Fitting a minibinder to a Streptomyces HD-GYP protein

How does a small protein grip a surface where oily and charged side chains lie side by side? Nonpolar groups gain from being covered, while polar ones need new partners if they lose their water. That is the problem on this largely helical face of an HD-GYP domain-containing protein from an unclassified Streptomyces. Every structure and outcome here is predicted, and none rests on binding measurements.

Target: MSPVTELVAAMQLKDPYTRGHGDRVGQASALIGAELRLSGDLVAALRLAGTLHDIGKLGVPGALLRKPGPLTAAERRTVQRHPGHGYALVRDTGVPAVARVAVLHHHERLDGAGYPHGLAGRLIPWPARIVAVADALDAMTSTRSYRQARPVAAALAELRRCAGSQFDPCVVAALGRALSRHPWPPPVPQPAGAGAGSLARRPFG

Starting binder: MTRKEIRKKYSKKFLKKLRKLLKLYYEEGMELDEFQEKAFKAFMKFEGNVSYLRPEDIKEDLDELYLNN

Predicted complex (target, then binder):
């Protein structure tokens, strides 16, 4: 089993509400990359970047990830360390730089109000700008413990409203074009960890 | 031992522990809460040994990104 497969399996157990999230963010990131006409190798690296973007949540206390209701300022700061945690995990696993920088910066905002470094505008590495949009799309279109999934059209409208402040407008536009040709959410993922029998929950590679 | 070699050493140690915990959960009936806490502790030990996110390490990755892409 590859290190990436083991990390993903552990993350799914760490926060069960993220099951499938990484795969969908990877798929959305790849769609955006293809729409921007990036090479096949870069599109594959973007898919991996989305799959791994939240891996640093392994370093967040589980009670905090599961906490109902609003987080205190101190609790928010603890959760906000996950990009740095994830970066530490992936930088020595052989994943490409595209994925490593996205893991570190996928919560930066174009207006500089993001984390961990408050990068603004084009100082945010381009893979992170793509994964940020893909992550937000999936967050809005997936049922969570606290809220219902929104229709894709509503999620796109919100992304467009936040383009220029939170999100890169070119990335949001590319996502909108891609989703005019591709259904979202995507077809059901491969049955990793959902099979019958012992080790049927074996990490999907 | 270089910083990179130290990071790889501890990364391998963490992954070995994580693999063992996954086996205990899937094969030995470890409770989910126990898995989560042990995986968290294992990660925090790993990060404590290699956690220094130096600006030069980040710059190295940014240079790789833009030089090759």
């Amino acid at each position: 089993m590859s290190p990436v497969t083991e990390l993903v399996a552990a993350m799914q157990l760490k926060d069960p509400y993220t099951r499938g999230h990484g795969d969908r963010v990877g798929q959305a990131s790849a769609l955006i990359g293809a729409e921007l006409r990036l090479s096949g190798d870069l599109v594959a690296a973007l898919r991996l970047a989305g799959t791994l973007h939240d891996i640093g949540k392994l370093g967040v206390p589980g009670a905090l990830l599961r906490k109902p209701g609003p987080l205190t300022a101190a609790e928010r700061r603890t959760v906000q360390r996950h990009p740095g945690h994830g970066y530490a995990l992936v930088r020595d696993t052989g994943v490409p730089a595209v994925a490593r920088v996205a893991v570190l910066h996928h919560h930066e905002r174009l207006d500089g109000a993001g984390y961990p470094h408050g990068l603004a505008g084009r100082l945010i590495p381009w893979p992170a700008r793509i994964v940020a949009v893909a992550d937000a799309l999936d967050a809005m279109t997936s049922t969570r413990s606290y809220r219902q999934a929104r229709p894709v059209a509503a999620a796109l409208a919100e992304l467009r409203r936040c383009a220029g402040s939170q999100f890169d407008p070119c990335v949001v536009a590319a996502l909108g074009r891609a989703l005019s040709r591709h259904p979202w959410p995507p077809p059901v993922p491969q049955p990793a960890g959902a099979g019958a029998g012992s080790l049927a929950r074996r990490p999907f590679g | 031992m270089t910083r990179k070699e130290i990071r790889k050493k501890y990364s391998k140690k963490f992954l070995k522990k994580l693999r063992k915990l996954l086996k205990l959960y899937y094969e030995e009936g470890m409770e989910l809460d126990e898995f989560q806490e042990k995986a968290f502790k294992a990660f925090m030990k790993f990060e404590g040994n290699v956690s220094y996110l130096r600006p030069e390490d980040i710059k190295e990755d940014l240079d790789e990104l833009y030089l090759n892409n």

The binder has 69 residues and two helices. Its first helix lies along target Pro3 to Leu13 and also meets Leu89 and Asp92, while its second runs past target Gly59, His85 and Tyr87 toward Pro127. Each trial changes the template, the best binder so far, and is compared with it.

Q: Determine whether predicted binding rises after Leu18→Gln + Leu22→Ile.

A: No, it falls sharply. In the first helix, Leu18 rests against target Leu7 and Ala10, whereas polar Gln only grazes Ala10. Ile22 keeps target Glu6 but loses Ala9. Thinner nonpolar cover probably explains the loss, though the changes cannot be judged separately.

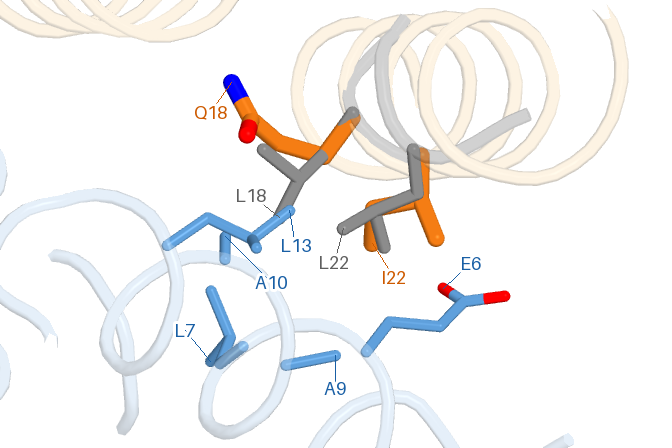
Leu18→Gln and Leu22→Ile near target Glu6, Leu7, Ala9 and Ala10, with old side chains gray, new ones orange and target residues blue. The close-ups each come from a single predicted structure, whose polar contacts are dashed; some don't hold up in repeat predictions, and the text doesn't count them.

Q: Does Arg7→Asp + Phe14→Asp + Phe43→Leu make the modelled association less stable?

A: Yes, far less, and the variant cannot be placed reliably. In the template, Arg7 forms a salt bridge with target Asp92, which another Asp might repel. Phe14 and Phe43, one from each helix, both cover target Leu89, a job that likely suits neither a charge nor a smaller side chain.

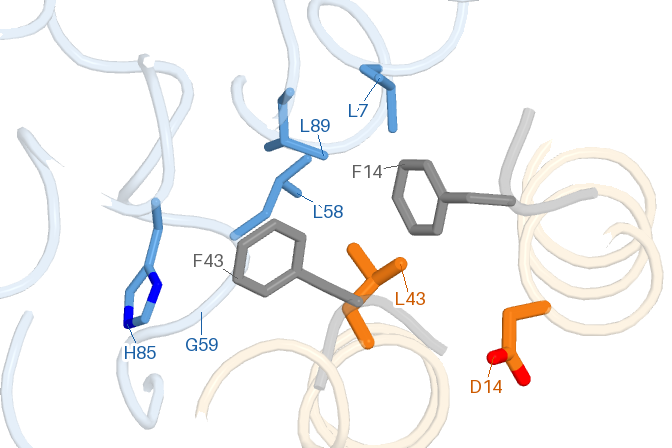
Phe43→Leu and Phe14→Asp near target Leu58, His85 and Leu89.

Q: If we make Phe40→Pro + Phe43→Arg + Leu65→Tyr, do we lose predicted affinity?

A: Yes, a great deal, and the docking is uncertain. All three sit in the second helix. Phe40 covers target Gly59 to Pro61, Phe43 lies beside it, and Leu65 meets target Val98, Trp126 and Pro127. Proline may disrupt the helix, and arginine may bury a charge.

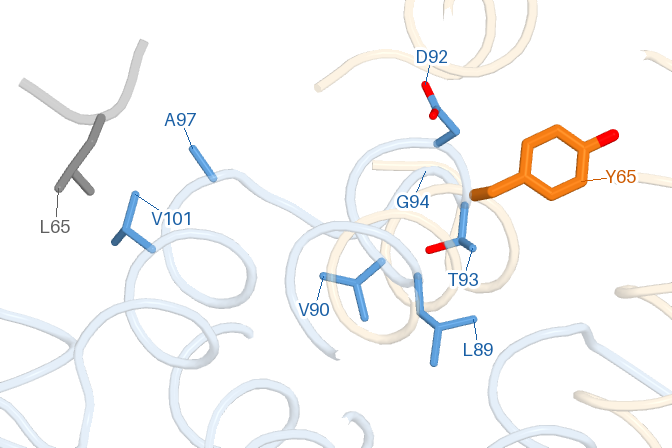
Leu65→Tyr, overlaid on the template's pose, near target Thr93, Ala97 and Val101.

Q: Say we engineered Tyr26→Arg + Gln36→Arg + Tyr66→Val into the binder. Gain, loss, or no real change in predicted binding?

A: A large loss, with no dependable structure. The template's Tyr26 touches target Leu13, Tyr66 touches target Trp126, and Gln36 hydrogen-bonds to target Arg66 and the backbone of Leu13 and Lys14. Removing both aromatic rings may be the cost.

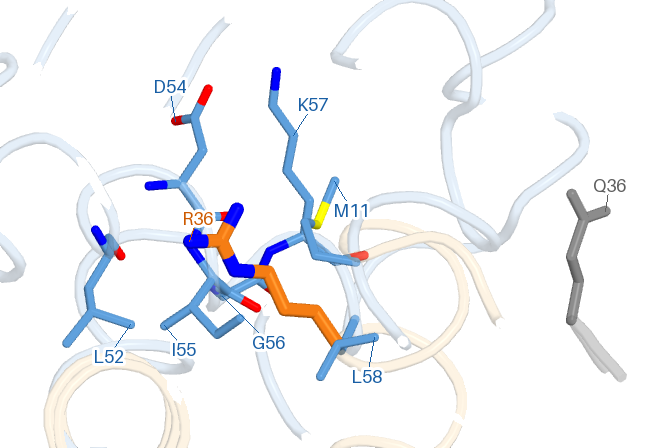
Gln36→Arg, overlaid on the template's pose, near target Met11, Ile55 and Leu58.

Q: Determine whether computed binding rises after Leu15→Thr + Gln36→Leu + Asn69→Phe.

A: No, it drops steeply, leaving the binder's position in doubt. Thr offers less nonpolar surface than Leu15 presents to target Pro3 and Leu7, and Leu cannot supply Gln36's hydrogen bonds. Either might matter, as might replacing terminal Asn69, which touches target Leu42.

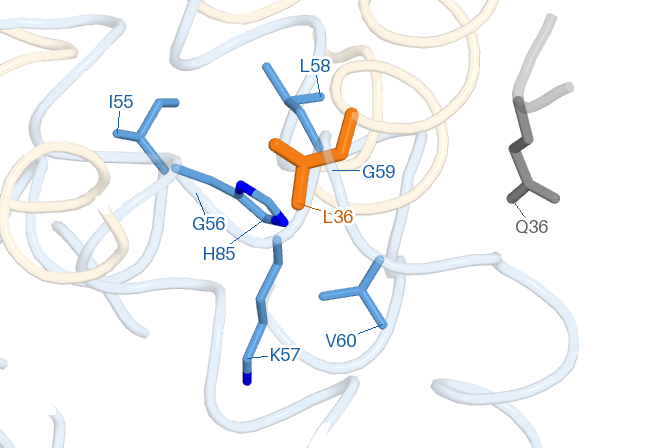
Gln36→Leu, overlaid on the template's pose, near target Leu58, Gly59 and His85.

Q: Is the association expected to be less stable with Glu27→Leu + Gln36→Arg + Phe40→Tyr?

A: Yes, much less, and no trustworthy arrangement emerges. Glu27, in the first helix, has no lasting target partner. Tyr40 adds a hydroxyl to the ring covering target Val60 and Pro61, but the contacts do not reveal which change hurts.

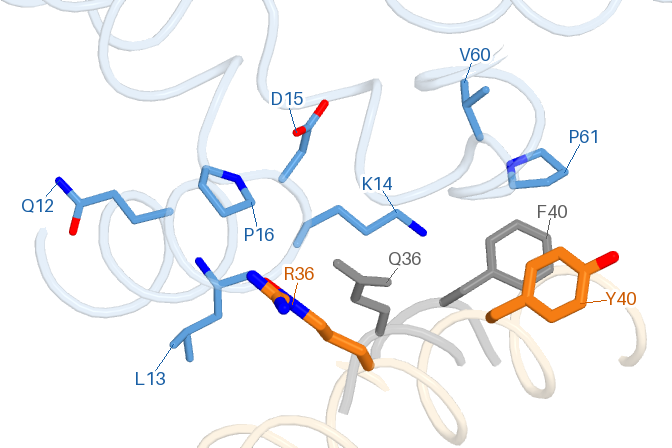
Gln36→Arg and Phe40→Tyr near target Leu13, Lys14, Val60 and Pro61.

Q: If we make Ala39→Gln + Ile58→Val + Leu65→Met, do we lose predicted affinity?

A: No, we gain it. Ala39 makes no consistent contact from the second helix, but the longer Gln hydrogen-bonds to target Lys14 and the Leu58 backbone. Val58 retains target Tyr87 and Leu104, while flexible Met65 trades target Trp126 for Val101. The new bonds plausibly help, even as Gln36 loses its bond to target Arg66. All three changes enter the template.

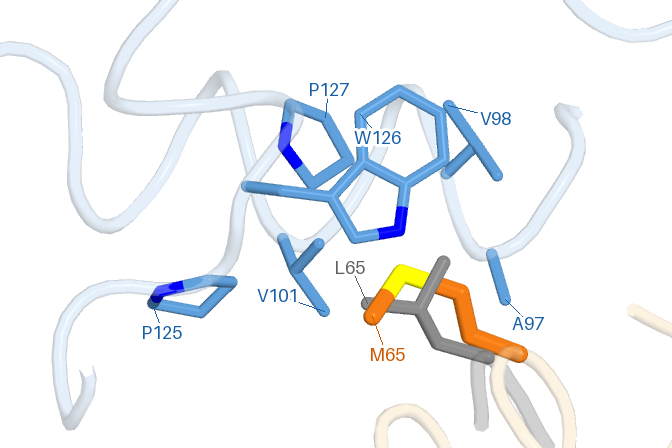
Leu65→Met near target Val98, Val101, Trp126 and Pro127.

Q: Say we introduced Leu22→Gln + Tyr26→Ala. Gain, loss, or no real change in modelled binding?

A: A large loss. Gln22 moves from target Glu6 and Ala9 to Ala10 and Leu13, and Ala26 gives up the tyrosine's hold on Leu13. Binder Leu18 also slips off target Leu7. Contacts gained elsewhere apparently cannot repay this weakened nonpolar face.

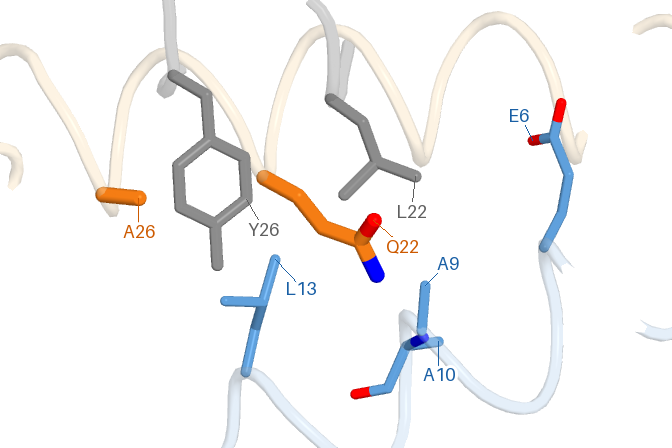
Leu22→Gln and Tyr26→Ala near target Glu6, Ala9, Ala10 and Leu13.

Q: Determine whether predicted binding rises after Gln39→Tyr + Leu53→Asp + Asp61→Tyr.

A: No, it falls a long way, and the complex is poorly defined. Besides replacing Gln39, this puts a charge where Leu53 touches target Tyr87 and Leu104. It also removes the carboxylate of Asp61, which hydrogen-bonds to target Tyr87 and pairs with Arg100. Each is a plausible mismatch.

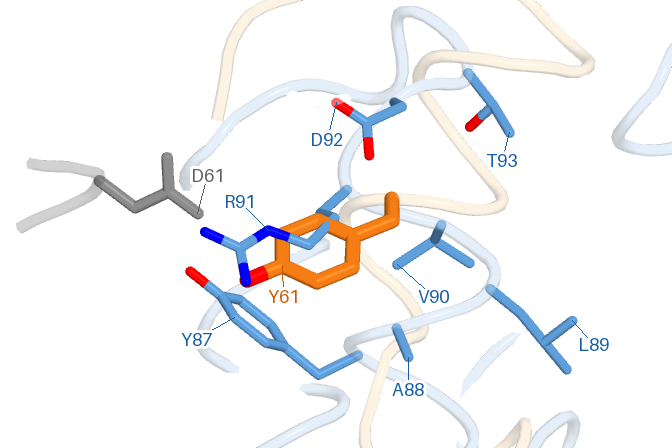
Asp61→Tyr, overlaid on the template's pose, near target Tyr87, Arg91 and Asp92.

Q: Does Phe14→Tyr + Gln36→Ala + Phe43→Leu make the computed association less stable?

A: Yes, far less, with no reliable placement. Ala cannot make Gln36's hydrogen bond to the target's Leu13 backbone, and Leu may underfill the space Phe43 occupies against target Gly59, His85 and Leu89. Tyr14 keeps a ring, but its own effect is unresolved here.

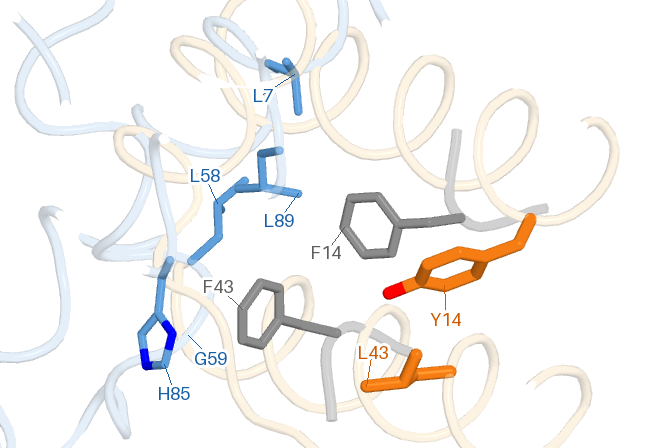
Phe43→Leu and Phe14→Tyr, overlaid on the template's pose, near target Gly59, His85 and Leu89.

Q: If we make Leu15→Phe + Gln36→Arg, do we lose predicted affinity?

A: No, it increases. The larger Phe15 keeps target Pro3 and Leu7 and extends to Thr93. Arg36 lies along target Lys14 and hydrogen-bonds to the backbone of both Leu13 and Lys14, despite the like charge of target Arg66 nearby. Both changes are carried forward. Arg36's earlier losses may therefore reflect its companions or the older template.

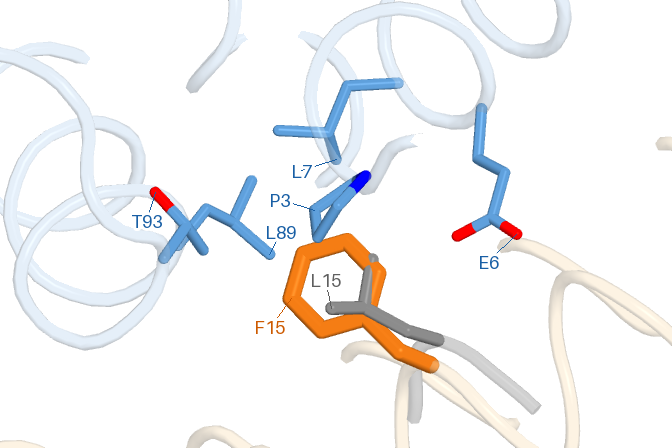
Leu15→Phe near target Pro3, Leu7 and Thr93.

Q: Say we engineered Phe35→Arg + Phe46→Arg + Val58→Ile into the binder. Gain, loss, or no real change in expected binding?

A: A heavy loss, and the docking is doubtful. In the second helix, Phe35 covers target Ala10 and Leu13, and Phe46 covers target Ala88 and Leu89. Charges on these nonpolar patches are likelier culprits than Ile58, which the starting binder accommodates.

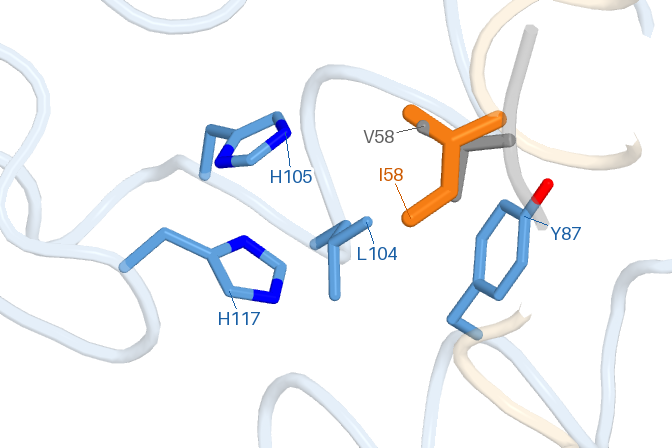
Val58→Ile near target Tyr87, Leu104 and His117.

Q: Determine whether modelled binding rises after Leu62→Gly + Asn69→Gln.

A: No, it falls. Glycine loses Leu62's contact with target Val101 and Pro125 and may loosen the helix end. Gln69 leaves target Leu42 and only brushes Arg122. Binder Tyr66 gains a hydrogen bond to target His105, seemingly too little compensation.

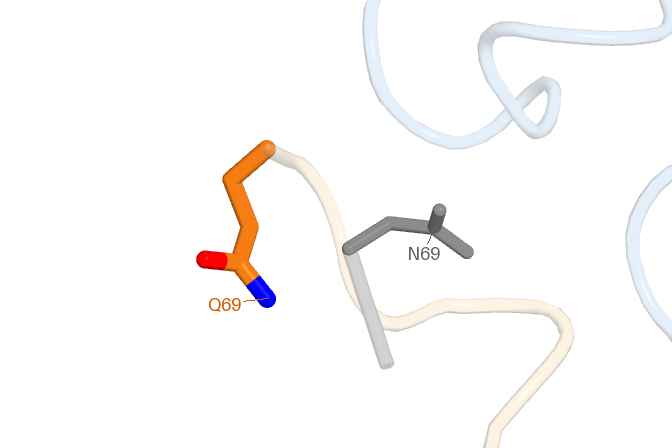
Asn69→Gln, with the old binder overlaid on the new pose and no target residue near enough to draw.

Q: Does Arg7→Lys + Phe14→Tyr + Phe15→Lys make the predicted association less stable?

A: Yes, it becomes less stable. Lys7 lets go of target Arg91 and Asp92, while Tyr14 stays on target Leu89. Lys15 takes over the Asp92 salt bridge and bonds to the Leu89 backbone, but abandons target Pro3, Leu7 and Thr93. The polar gains probably do not cover those losses.

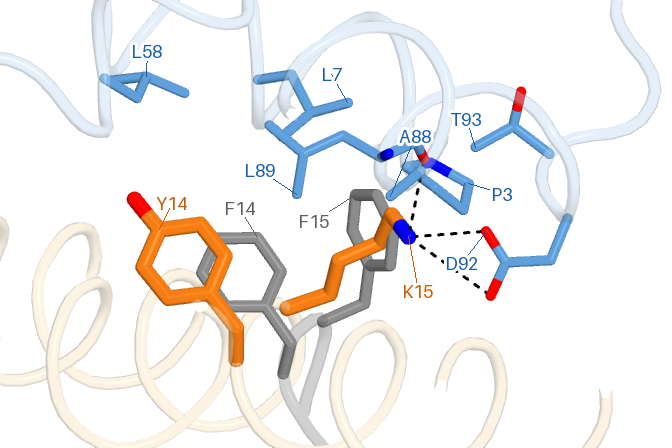
Phe15→Lys and Phe14→Tyr near target Pro3, Leu7, Leu89 and Asp92.

Q: If we make Phe14→Tyr + Tyr52→His + Arg54→Met, do we lose computed affinity?

A: No, we gain it. Tyr14 keeps target Leu89, and second-helix position 52 has no regular partner either way. Arg54 only skims target His117, whereas Met54 settles against target Gly84 and Tyr87, displacing binder Leu53 there. That nonpolar fit may help, though it is not tested alone. All three changes join the template.

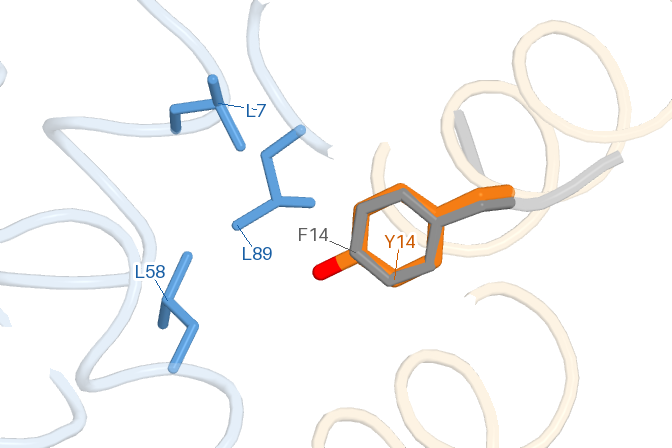
Phe14→Tyr near target Leu7, Leu58 and Leu89.

Q: Say we introduced Tyr26→Ile + Arg36→Asp. Gain, loss, or no real change in predicted binding?

A: A large loss, and the binder shifts. Tyr26 touches target Leu13, Arg202 and Phe204, and Arg36 bonds to the target's Leu13 backbone, but neither replacement holds a contact. Asp might seem a better neighbor for target Lys14 and Arg66, yet it is short and cannot donate that hydrogen bond.

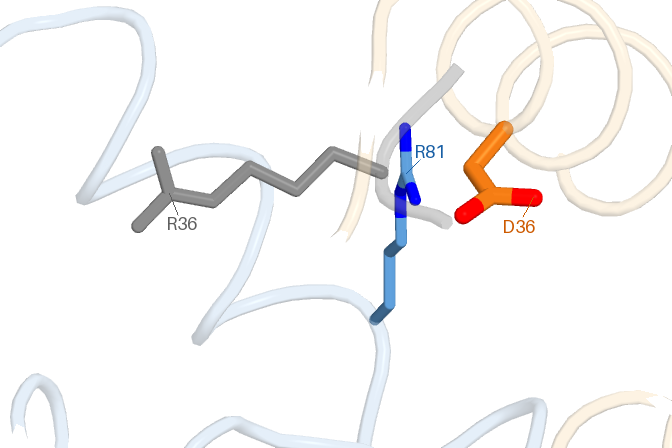
Arg36→Asp, with the old binder overlaid on the new pose, near target Arg81.

The best design overall carries Phe14→Tyr + Leu15→Phe + Gln36→Arg + Ala39→Gln + Tyr52→His + Arg54→Met + Ile58→Val + Leu65→Met. It is predicted to bind far better than the starting binder, with a confidently modelled interface.

Final binder: MTRKEIRKKYSKKYFKKLRKLLKLYYEEGMELDEFREKQFKAFMKFEGNVSHLMPEDVKEDLDEMYLNN

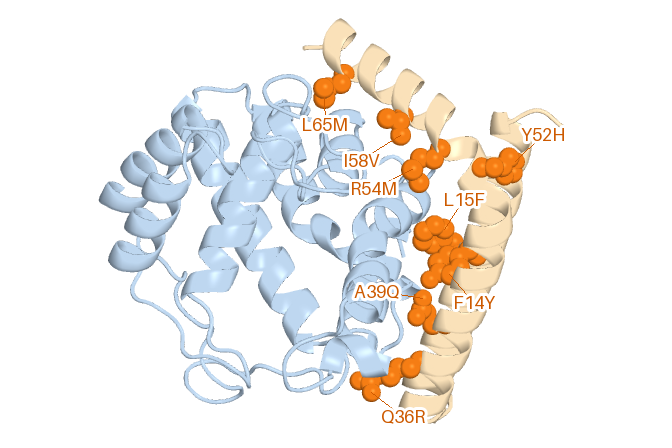
The whole final complex, with the target pale blue, the binder pale orange and side chains that differ from the start as orange spheres.

What does this target want? Since the changes come in groups, each preference is an inference. The predictions favor broad nonpolar cover: binder Phe15, Leu18 and Leu22 along target Pro3 to Ala10, Tyr26 and Phe35 on target Leu13, and aromatic rings at binder positions 14, 40, 43 and 46 across target Gly59 to Pro61 and His85 to Leu89. Binder Met54, Val58, Leu62 and Met65 extend that cover from target Tyr87 to Pro127.

They also favor long hydrogen-bond donors at binder positions 36 and 39 that reach the target backbone, along with salt bridges from binder Arg7 to target Asp92 and from binder Asp61 to target Arg91 and Arg100. They argue against putting charges or small side chains on the nonpolar patches, placing proline or glycine in the second helix, and choosing a charge for its sign without asking whether it can reach a partner.